# Reshaping an Antibody Interface on a Phage Tail Assembly Protein

Target, a phage tail assembly protein from Betaproteobacteria: MTKITLKKPIKTPSGEVKAITLTREPTRRDLKAAQQITSNEEDQVWHMICSLSAEKLTIEDTEELTLADMRQVMDTFRKVSGLGD

Starting antibody Fv, with heavy chain (HC) and light chain (LC) each numbered sequentially: VH: QVQLVQSGGEVKKPGASVKVSCKASGYDFDDEEISWVRQAPGQGLEWMGWIDPEKGETNYEQKFQGRVTMTTDTSTGTAYMELRSLTSDDTAVYYCARMVTSFLEAILFGGEYVWGQGTTVTVSS VL: DIQLTQSPDSLAVSLGERATINCKSSQSLLSYKSGFSPLAWYQQKPGQPPKLLIYWDFLRFSGVPDRFSGSGSGTDFTLTISSLQAEDVAVYYCQQSYDGTYTFGGGTKVDIK

Structure prediction before any mutation:
């Protein structure tokens, strides 16, 4: 479980989100589920991030991230995925 | 560890052909495209094309279309680039490289993005 | 064909100061609604192959020091070295992979003033 504190909280229909918590490692099942939703690879990643989030983020919620916070979220997702140095 | 090891330098006469090899190790050769990039003395990097080892599919830069052939030997994990009808303008260092191509790969698979050591091809009389 | 134009052609920067390198694309490279693109930055030192620094606009490759950062807007991209070190003397190239072809910028030479 890995927590990313946002520099700029985002506002969602269900309230303000100040952090994104990735609750587990992504699995092959997560990837396949994302691929069934969209063929766009970047959207596949966001679907996986959302499905791992304790905050139950939607794809639409992620559009409110600043680019700085987006970078932090993506870097953390890479590390949680166990992808290489 | 991932490595791309290229064949040694060559000296060619105008009108000849050259075939440069690039042996991959430390990853599944079929998984990713291999690009070829050249650099003339004192000049920038020039992409020549890529080959998909699994499908044998190629994509050549327009400038090289008709003069270049890229192939692979999956049993040895080796990529080849043949450039025909050489002129002095083809004098360059030729690199094979595994370059970033997709967002999903960059995020999920990380970074086995390496370049070969380069092969100097000199075209002179 | 996508063309990448780098500026400046060369710059000299004092040790510990910021170096800024620009890359402009002839067309938008946006592949995602959040504003990043399949654009990479490479460092090349004399006699060596290029070394990947940044990919997909802003992602720092493994082992690359934090002083290197990338940003972009789909057509205008910047590589920033926040505090130039002696080992950063090199030529820097941007490279796109948007449309199944790859093209490089013309390069930017960075020297110590």
């Amino acid at each position: 479980m890995t927590k990313i504190t946002l520099k700029k909280p985002i506002k969602t229909p269900s309230g303000e989100v100040k952090a994104i918590t990735l609750t587990r490692e992504p699995t092959r099942r997560d990837l396949k589920a994302a691929q069934q939703i969209t063929s766009n690879e970047e959207d596949q990643v966001w679907h996986m991030i959302c499905s791992l989030s304790a905050e139950k983020l939607t794809i639409e919620d992620t559009e409110e991230l600043t680019l700085a916070d987006m970078r932090q979220v993506m870097d953390t997702f890479r590390k949680v995925s166990g992808l290489g140095d | 560890q991932v490595q791309l090891v290229q064949s040694g330098g060559e000296v060619k006469k105008p009108g000849a052909s050259v075939k440069v090899s690039c042996k991959a190790s430390g990853y599944d050769f079929d998984d990713e495209e291999i690009s070829w990039v050249r650099q003339a003395p004192g000049q920038g990097l020039e992409w020549m094309g890529w080959i998909d080892p699994e499908k044998g599919e190629t994509n050549y830069e327009q400038k090289f279309q008709g003069r270049v052939t890229m192939t692979t030997d999956t049993s040895t994990g080796t990529a080849y680039m043949e450039l025909r009808s050489l002129t002095s303008d083809d004098t360059a260092v030729y690199y094979c490289a595994r370059m970033v191509t997709s967002f999903l790969e960059a995020i999920l698979f990380g970074g086995e993005y390496v370049w070969g050591q380069g092969t100097t091809v000199t075209v002179s009389s | 064909d996508i063309q990448l134009t780098q500026s400046p052609d060369s710059l000299a920067v004092s040790l510990g100061e910021r170096a800024t390198i620009n890359c402009k694309s002839s067309q938008s490279l946006l592949s995602y609604k959040s504003g990043f693109s399949p654009l990479a930055w490479y460092q090349q030192k004399p006699g060596q192959p290029p070394k990947l620094l940044i990919y997909w606009d802003f992602l720092r490759f493994s082992g690359v020091p934090d002083r290197f950062s990338g940003s972009g807007s789909g057509t205008d991209f910047t590589l920033t070295i926040s505090s130039l070190q002696a080992e950063d003397v090199a030529v820097y190239y941007c490279q796109q992979s948007y449309d199944g072809t790859y093209t490089f910028g013309g390069g930017t030479k960075v020297d110590i003033k």

Every structure and every binding outcome below is computed, and no experiment stands behind any of them.

## HC Asp30Thr/Ile107Phe/Leu108Phe

Predicted binding change for HC Asp30Thr/Ile107Phe/Leu108Phe: decrease. In the starting design, Ile107 and Leu108 in CDR-H3 form a greasy contact surface. Ile107 packs against target Val45, Met74, Phe77 and Arg78, and Leu108 against Leu31, Met48 and Phe77. Asp30, in CDR-H1, has no steady contact. The model finds no reliable placement for the variant, so its new contacts cannot be read. The two bulkier phenylalanines may be hard to fit in this loop, but the trial does not separate the three substitutions. The starting design stands.

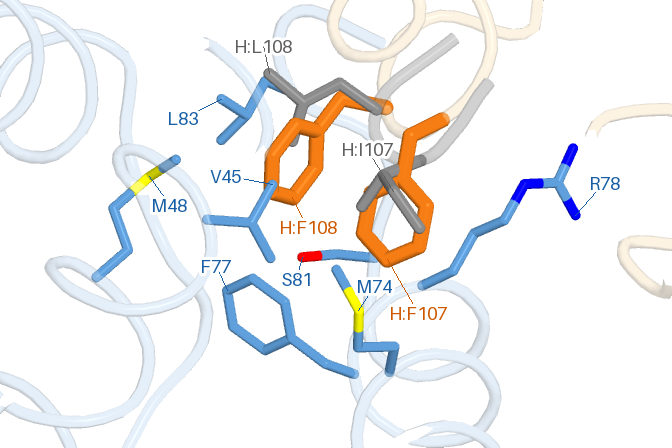
HC Ile107Phe and Leu108Phe near target Val45, Met48, Met74, Phe77, Arg78, Ser81 and Leu83, with old side chains in gray, new ones in orange and target residues in blue. These views use one predicted model apiece and draw its polar contacts as dashes; the text goes by what most predictions agree on, which may be fewer bonds.

## HC Phe109Gly/Gly110Arg and LC Tyr55Gly

When HC Phe109Gly/Gly110Arg and LC Tyr55Gly are introduced into the best design so far, predicted binding to the target improves. All three are carried forward. At the end of CDR-H3, Phe109 and Gly110 only graze target Leu83. Gly109 now also brushes Arg78, and Arg110 brushes Leu31. LC Tyr55, a framework residue, gives up a hydrogen bond and packing with Arg78. HC Leu108 loses Leu31 and Met48, while LC Lys33 gains Asn40. On balance contacts are lost, so they do not explain the gain.

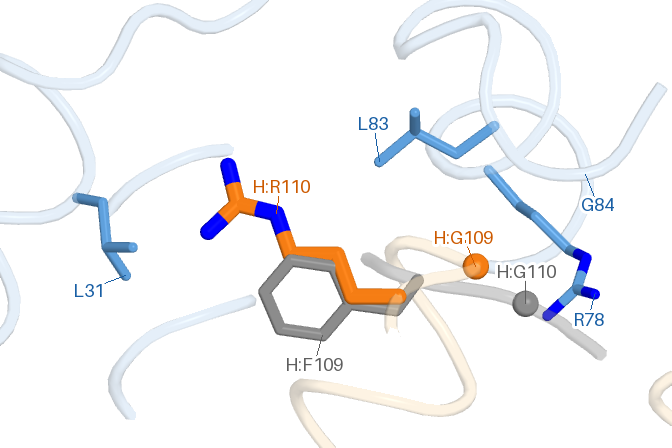
HC Phe109Gly and Gly110Arg, shown with target Leu31, Arg78, Leu83 and Gly84.

## LC Tyr32Trp/Phe36Tyr/Arg60Tyr

As a result of LC Tyr32Trp/Phe36Tyr/Arg60Tyr, predicted affinity toward the target is neither gained nor lost. In CDR-L1, Tyr32 just reaches target Met70, whereas Trp32 packs against Leu67. Phe36 lies against Arg71 and Met74; Tyr36 keeps Met74, loses Arg71 and adds a hydrogen bond to Asp75. In CDR-L2, residue 60 bonds to Arg78 through its backbone, and this survives the new side chain. The modest gains and losses plausibly cancel. The best design is unchanged.

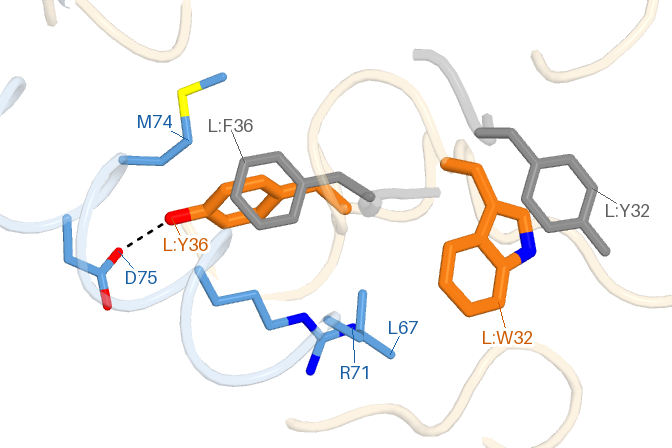
LC Phe36Tyr and Tyr32Trp, shown with target Leu67, Arg71, Met74 and Asp75.

## HC Arg110Tyr and LC Ser34Tyr/Asp57Gln

Were the binder to take on HC Arg110Tyr and LC Ser34Tyr/Asp57Gln, the expected result would be a loss of binding. Ser34, in CDR-L1, hydrogen-bonds to target Glu42 and packs against it. Tyr34 still packs there, and against Trp46, but the hydrogen bond is gone. In CDR-L2, Gln57 is uncharged and cannot keep Asp57's salt bridge with Arg71. HC Tyr110 loses its light touch on Leu31, and LC Lys33 loses Asn40, while LC Phe36 gains Glu42. The lost polar pairings probably matter, though the trial cannot rank them. The substitutions are dropped.

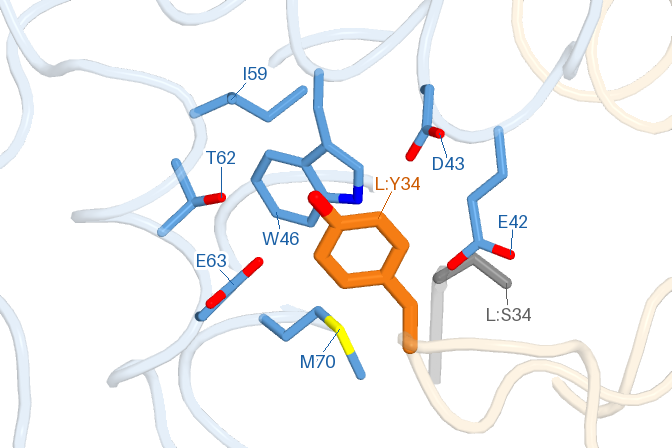
LC Ser34Tyr, shown with target Glu42, Asp43, Trp46, Ile59, Thr62, Glu63 and Met70.

## HC Phe103His/Ala106Tyr

HC Phe103His/Ala106Tyr on the target: probable impairment, and a large one. Phe103, in CDR-H3, packs against target Glu42, Val45 and Met74, and its backbone bonds to Glu41. Ala106 offers a backbone hydrogen bond to Arg78. With both replaced, the predicted pose is too uncertain to read. Histidine is smaller and more polar than phenylalanine, which may suit Val45 and Met74 poorly, but Tyr106 could equally be at fault. The best design is kept.

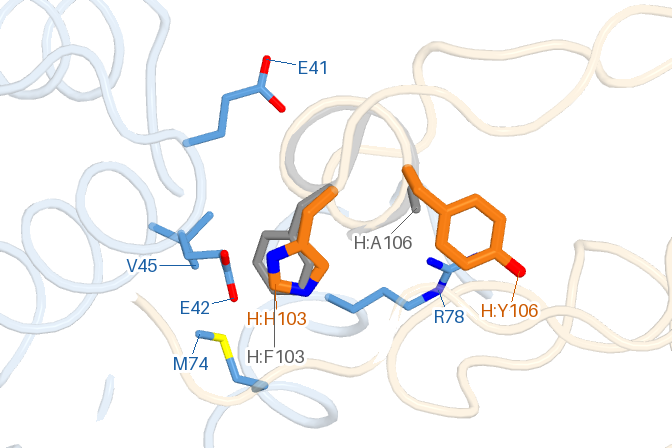
HC Phe103His and Ala106Tyr, with the variant laid onto the earlier design's pose, near target Glu41, Glu42, Val45, Met74 and Arg78.

## HC Leu104Trp/Arg110Lys and LC Arg60Gln

Change: HC Leu104Trp/Arg110Lys and LC Arg60Gln. Predicted effect on the binder's hold on the target: much looser. Leu104, in CDR-H3, packs against target Leu31 and Glu41 and makes a backbone hydrogen bond to Glu41. Arg110 only skims Leu31 and Leu83, and LC Arg60 bonds to Arg78 through its backbone. No dependable pose emerges for the variant. Tryptophan's bulk at 104 is a reasonable suspect, since Arg110Lys keeps the charge, but the cause is not isolated. The best design remains as it was.

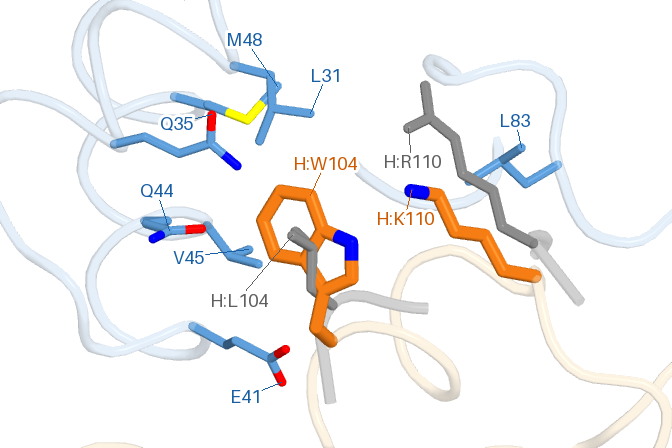
HC Leu104Trp and Arg110Lys, shown with target Leu31, Gln35, Glu41, Gln44, Val45, Met48 and Leu83.

## HC Leu108Phe and LC Tyr32Ser/Asp57Glu

Predicted binding change for HC Leu108Phe and LC Tyr32Ser/Asp57Glu: decrease. Yet Phe108 reaches further than Leu108, which touches only target Phe77: it packs against Met48, Phe77, Ser81 and Leu83. Glu57 preserves the salt bridge with Arg71, as expected from its matching charge. Ser32 loses only Tyr32's faint contact with Met70. These contacts do not account for the decline, and none of the three substitutions is adopted.

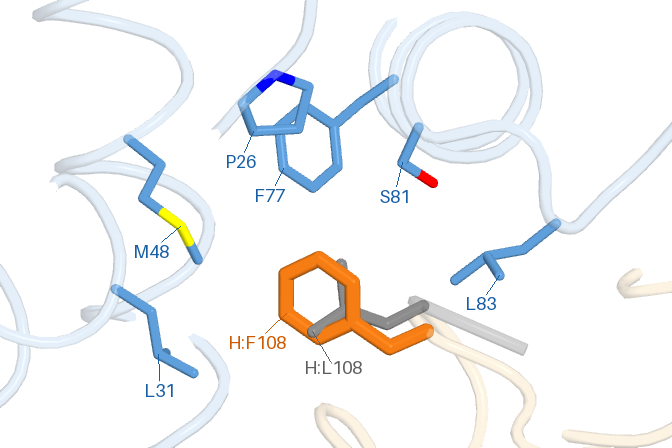
HC Leu108Phe, shown with target Pro26, Leu31, Met48, Phe77, Ser81 and Leu83.

## HC Phe103Leu/Leu104Phe

When HC Phe103Leu/Leu104Phe is introduced into the best design so far, predicted binding to the target declines sharply. The pair swaps two neighboring CDR-H3 side chains. Before, Phe103 covers target Glu42, Val45 and Met74, while Leu104 sits against Leu31 and Glu41; both backbones bond to Glu41. Afterward the model cannot settle on a pose. Overall greasiness is essentially unchanged, so the result hints that each site needs its own size and shape. The original order is retained.

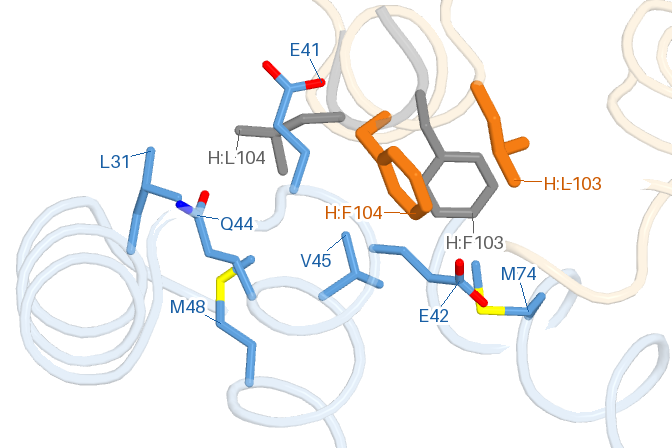
HC Leu104Phe and Phe103Leu, shown with target Leu31, Glu41, Glu42, Gln44, Val45, Met48 and Met74.

## HC Phe103Lys/Ile107Asp and LC Tyr32Ile

As a result of HC Phe103Lys/Ile107Asp and LC Tyr32Ile, much predicted affinity toward the target is lost. Phe103 and Ile107 both pack against target Val45 and Met74, with Ile107 also touching Arg78. LC Tyr32 makes only slight contact with Met70. The variant has no trustworthy pose. Placing two charged side chains against hydrophobic Val45 and Met74 is a likely cost, though the light-chain change came along too. The best design is untouched.

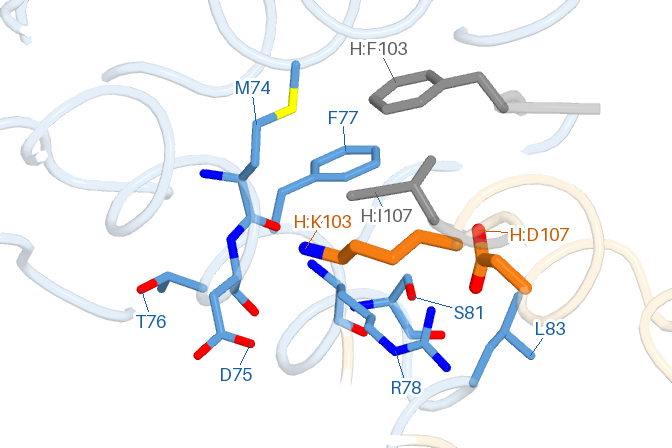
HC Phe103Lys and Ile107Asp, with the variant laid onto the earlier design's pose, near target Met74, Asp75, Thr76, Phe77, Arg78, Ser81 and Leu83.

## HC Phe103Tyr and LC Leu59Met/Phe61Met

Were the binder to take on HC Phe103Tyr and LC Leu59Met/Phe61Met, the expected result would be a severe loss of binding. Tyr103 stays aromatic but adds a polar hydroxyl where Phe103 meets target Glu42, Val45 and Met74. In CDR-L2, Leu59 only brushes Arg78 and Phe61 has no steady contact. The prediction yields no reliable pose. The added hydroxyl may be unwelcome beside Val45 and Met74, but the methionines are not ruled out. None of the changes is kept.

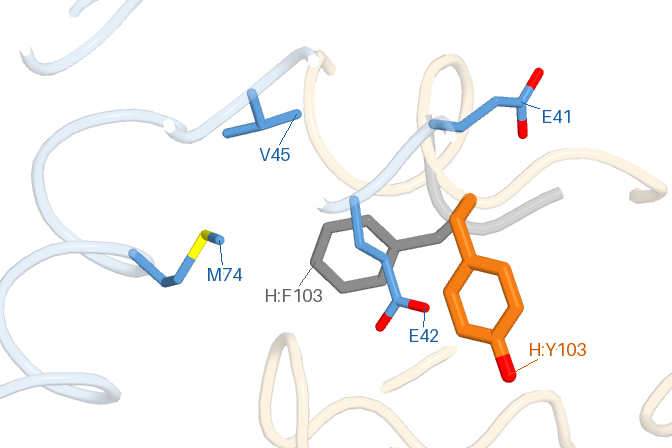
HC Phe103Tyr, shown with target Glu41, Glu42, Val45 and Met74.

## HC Ile107Phe/Leu108Phe

HC Ile107Phe/Leu108Phe on the target: probable improvement, and a large one. Both are carried forward. Phe107 keeps Ile107's packing against target Val45, Met74 and Arg78, adds Phe77, and gains a backbone hydrogen bond to Arg78. Phe108 trades Phe77 for Leu83, while LC Phe58 loses Arg71. The broader aromatic surface at 107 plausibly helps. The same pair fails in the first trial, but there it accompanies Asp30Thr and lacks Gly109, Arg110 and LC Gly55; which difference matters is unresolved.

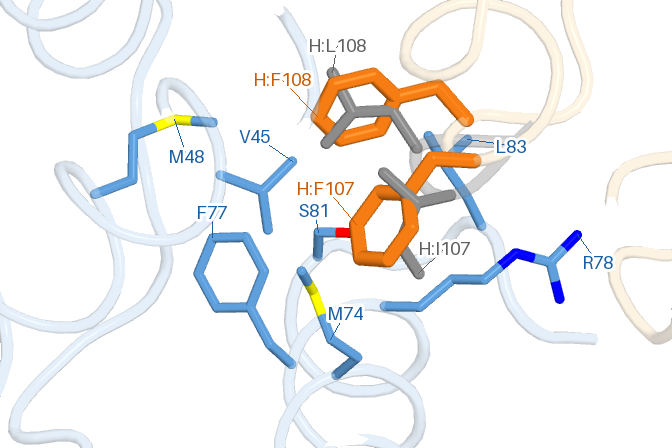
HC Ile107Phe and Leu108Phe, shown with target Val45, Met48, Met74, Phe77, Arg78, Ser81 and Leu83.

## HC Phe107Glu/Gly109Leu and LC Gly35Tyr

Change: HC Phe107Glu/Gly109Leu and LC Gly35Tyr. Predicted effect on the binder's hold on the target: much looser. Phe107 packs against target Val45, Met74, Phe77 and Arg78 and bonds to Arg78 through its backbone. Gly109 has no steady contact, and Gly35, in CDR-L1, makes a backbone hydrogen bond to Arg71. The variant's pose is unreliable. Glutamate could attract Arg78, but its charge suits the hydrophobic neighbors badly, a plausible partial reason. The best design holds its place.

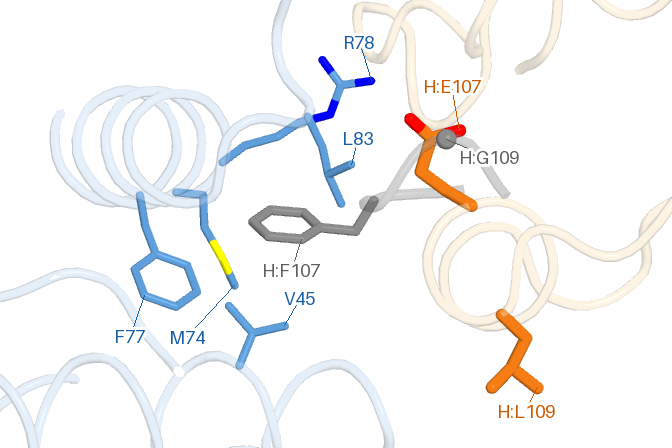
HC Phe107Glu and Gly109Leu, with the variant laid onto the earlier design's pose, near target Val45, Met74, Phe77, Arg78 and Leu83.

## LC Leu30Ile/Lys33Arg/Phe58Asp

Predicted binding change for LC Leu30Ile/Lys33Arg/Phe58Asp: increase. All three are carried forward. In CDR-L1, Ile30 keeps Leu30's faint touch on target Leu67. Arg33 reproduces Lys33's contacts: packing against Asn40 and Glu42, a salt bridge with Asp43 and a backbone hydrogen bond to Trp46. The visible change is in CDR-L2, where Phe58 packs against Asp75 but Asp58 forms a salt bridge with Arg71. That new charge pairing may outweigh Asp58's proximity to like-charged Asp75, though the trio is not separated.

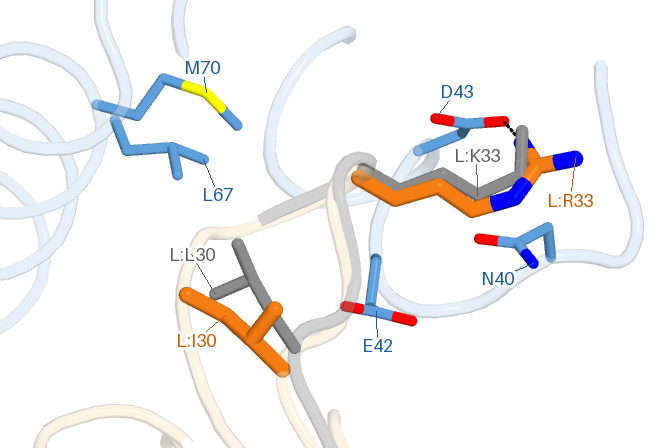
LC Lys33Arg and Leu30Ile, shown with target Asn40, Glu42, Asp43, Leu67 and Met70.

## LC Tyr32Met/Ser34Arg/Arg60Gln

When LC Tyr32Met/Ser34Arg/Arg60Gln is introduced into the best design so far, predicted binding to the target declines sharply. Ser34 has side-chain packing and hydrogen bonding with target Glu42, including a bond from its backbone; Arg34 loses all of this and bonds to Thr62 instead. Met32 exchanges Leu67 for Glu42, and Gln60 keeps the backbone bond to Arg78. Nearby, Arg33 loses Asn40 and its backbone bond to Trp46. HC Phe103 trades Val45 for Met74, and HC Ala106 gains a backbone bond to Arg78. The larger Arg34 probably disturbs this part of CDR-L1. The trio is set aside.

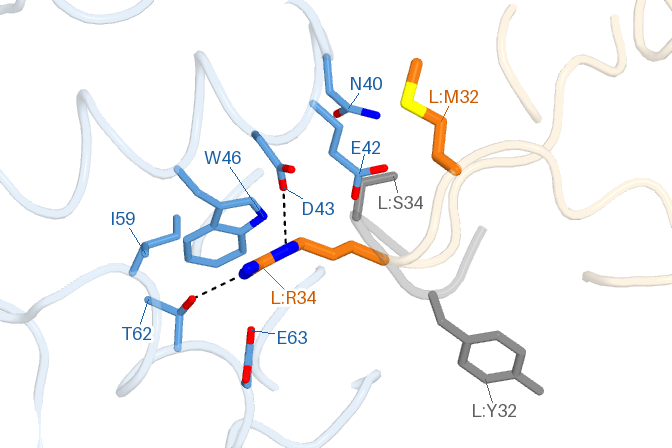
LC Ser34Arg and Tyr32Met, shown with target Asn40, Glu42, Asp43, Trp46, Ile59, Thr62 and Glu63.

## HC Phe107Gln and LC Arg33Tyr

As a result of HC Phe107Gln and LC Arg33Tyr, much predicted affinity toward the target is lost. Gln107 retains only target Arg78, giving up Val45, Met74, Phe77 and the backbone bond. Tyr33 still packs against Asn40, Glu42 and Asp43 and keeps its backbone bond to Trp46, but it has no charge to pair with Asp43. LC Arg60 also loses its backbone bond to Arg78. HC Phe103 exchanges Glu41 for Met74, which LC Ser34 now touches too. Lost hydrophobic cover and lost charge pairing both fit the decline. Neither substitution is kept.

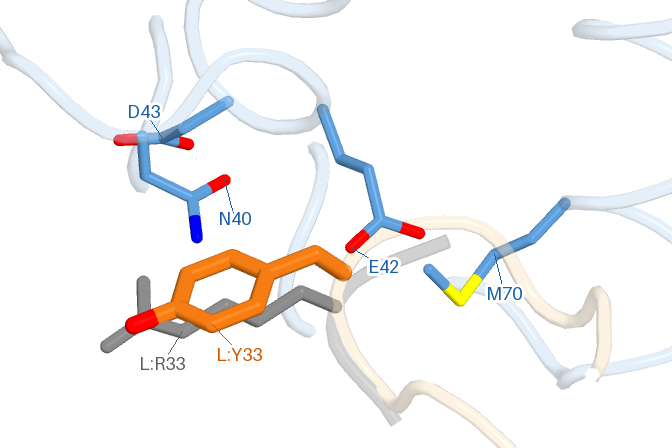
LC Arg33Tyr, shown with target Asn40, Glu42, Asp43 and Met70.

## HC Leu104Arg and LC Asp57Ile/Leu59Trp

Were the binder to take on HC Leu104Arg and LC Asp57Ile/Leu59Trp, the expected result would be a severe loss of binding. Arg104 looks good on paper: it keeps Leu104's contacts with target Leu31 and Glu41 and adds a salt bridge with Glu41 and a hydrogen bond to Gln44. Trp59 still packs against Arg78 and gains a hydrogen bond to Asp75. However, Ile57 cannot pair with Arg71, and Asp58's salt bridge and Gly35's backbone bond to Arg71 vanish as well. LC Gly72 gains a backbone bond there, HC Phe103 gains Met74, and HC Phe108 loses Ser81. Weakened charge pairing around Arg71 may contribute. The best design is unchanged.

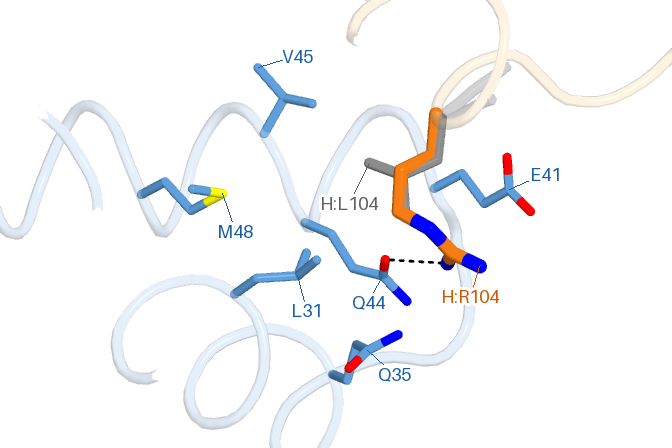
HC Leu104Arg, shown with target Leu31, Gln35, Glu41, Gln44, Val45 and Met48.

## HC Ser102Arg and LC Asp57Gln

HC Ser102Arg and LC Asp57Gln on the target: probable wash. In CDR-H3, Ser102's hydrogen bond to target Glu41 gives way to Arg102's salt bridge and packing with the same residue. Meanwhile, Gln57 loses Asp57's salt bridge with Arg71 and only grazes it. HC Phe108 loses Met48, LC Gly35 loses its backbone bond to Arg71, and LC Asp58 is no longer crowded by Asp75. A charge pair gained at one end and lost at the other may roughly balance. The substitutions are not adopted.

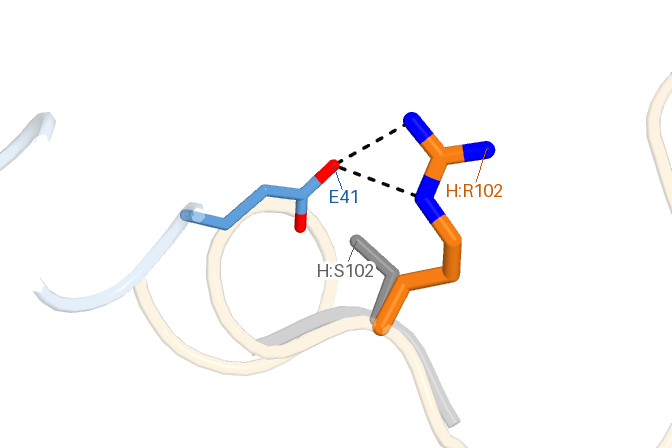
HC Ser102Arg, shown with target Glu41.

## The best design overall

The best design is the one reached with LC Leu30Ile/Lys33Arg/Phe58Asp, and its predicted binding is far better than the start's. It combines HC Ile107Phe, Leu108Phe, Phe109Gly and Gly110Arg with LC Leu30Ile, Lys33Arg, Tyr55Gly and Phe58Asp.

Best design: VH: QVQLVQSGGEVKKPGASVKVSCKASGYDFDDEEISWVRQAPGQGLEWMGWIDPEKGETNYEQKFQGRVTMTTDTSTGTAYMELRSLTSDDTAVYYCARMVTSFLEAFFGRGEYVWGQGTTVTVSS VL: DIQLTQSPDSLAVSLGERATINCKSSQSLISYRSGFSPLAWYQQKPGQPPKLLIGWDDLRFSGVPDRFSGSGSGTDFTLTISSLQAEDVAVYYCQQSYDGTYTFGGGTKVDIK

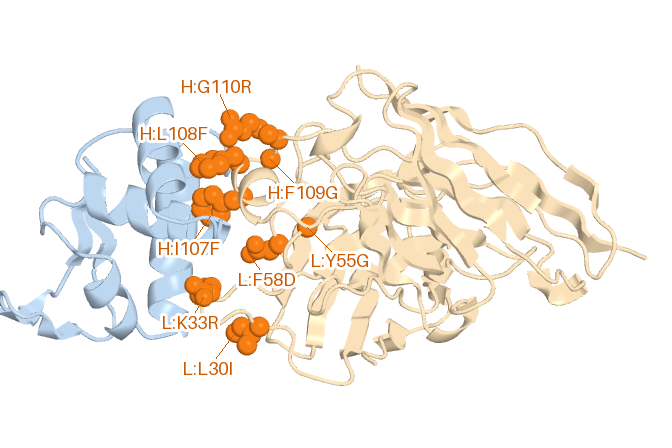
The whole final complex, with the target in pale blue, the binder in pale orange and the side chains that differ from the start as orange spheres.

## What this target wants from a binder

The predictions favor a hydrophobic CDR-H3 set against target Val45, Met74 and Phe77. HC 103 appears to want phenylalanine: histidine, leucine, lysine and tyrosine all accompany large losses. HC 104 appears to want leucine, since tryptophan, phenylalanine and even a well-connected arginine fare badly. HC 107 favors phenylalanine, paired with Phe108 and followed by Gly109 and Arg110; aspartate, glutamate and glutamine there coincide with large losses. Most of these variants carry other substitutions, so these are strong hints rather than isolated effects.

The light chain supplies complementary polarity. A basic residue at LC 33 suits target Asp43, and a small polar serine at LC 34 suits Glu42, where tyrosine and arginine do worse in combination. Acidic residues at LC 57 and 58 suit Arg71, although glutamine at 57 is tolerated alongside HC Arg102. LC 32 and 60 look more permissive: tryptophan and tyrosine there, together with Tyr36, leave the prediction level.

What to avoid is polar or charged side chains against the hydrophobic patch, bulk at LC 34, and loss of the charge partners facing Asp43 and Arg71. Nor should a new contact be trusted alone: several variants gain contacts and are still predicted to bind less well.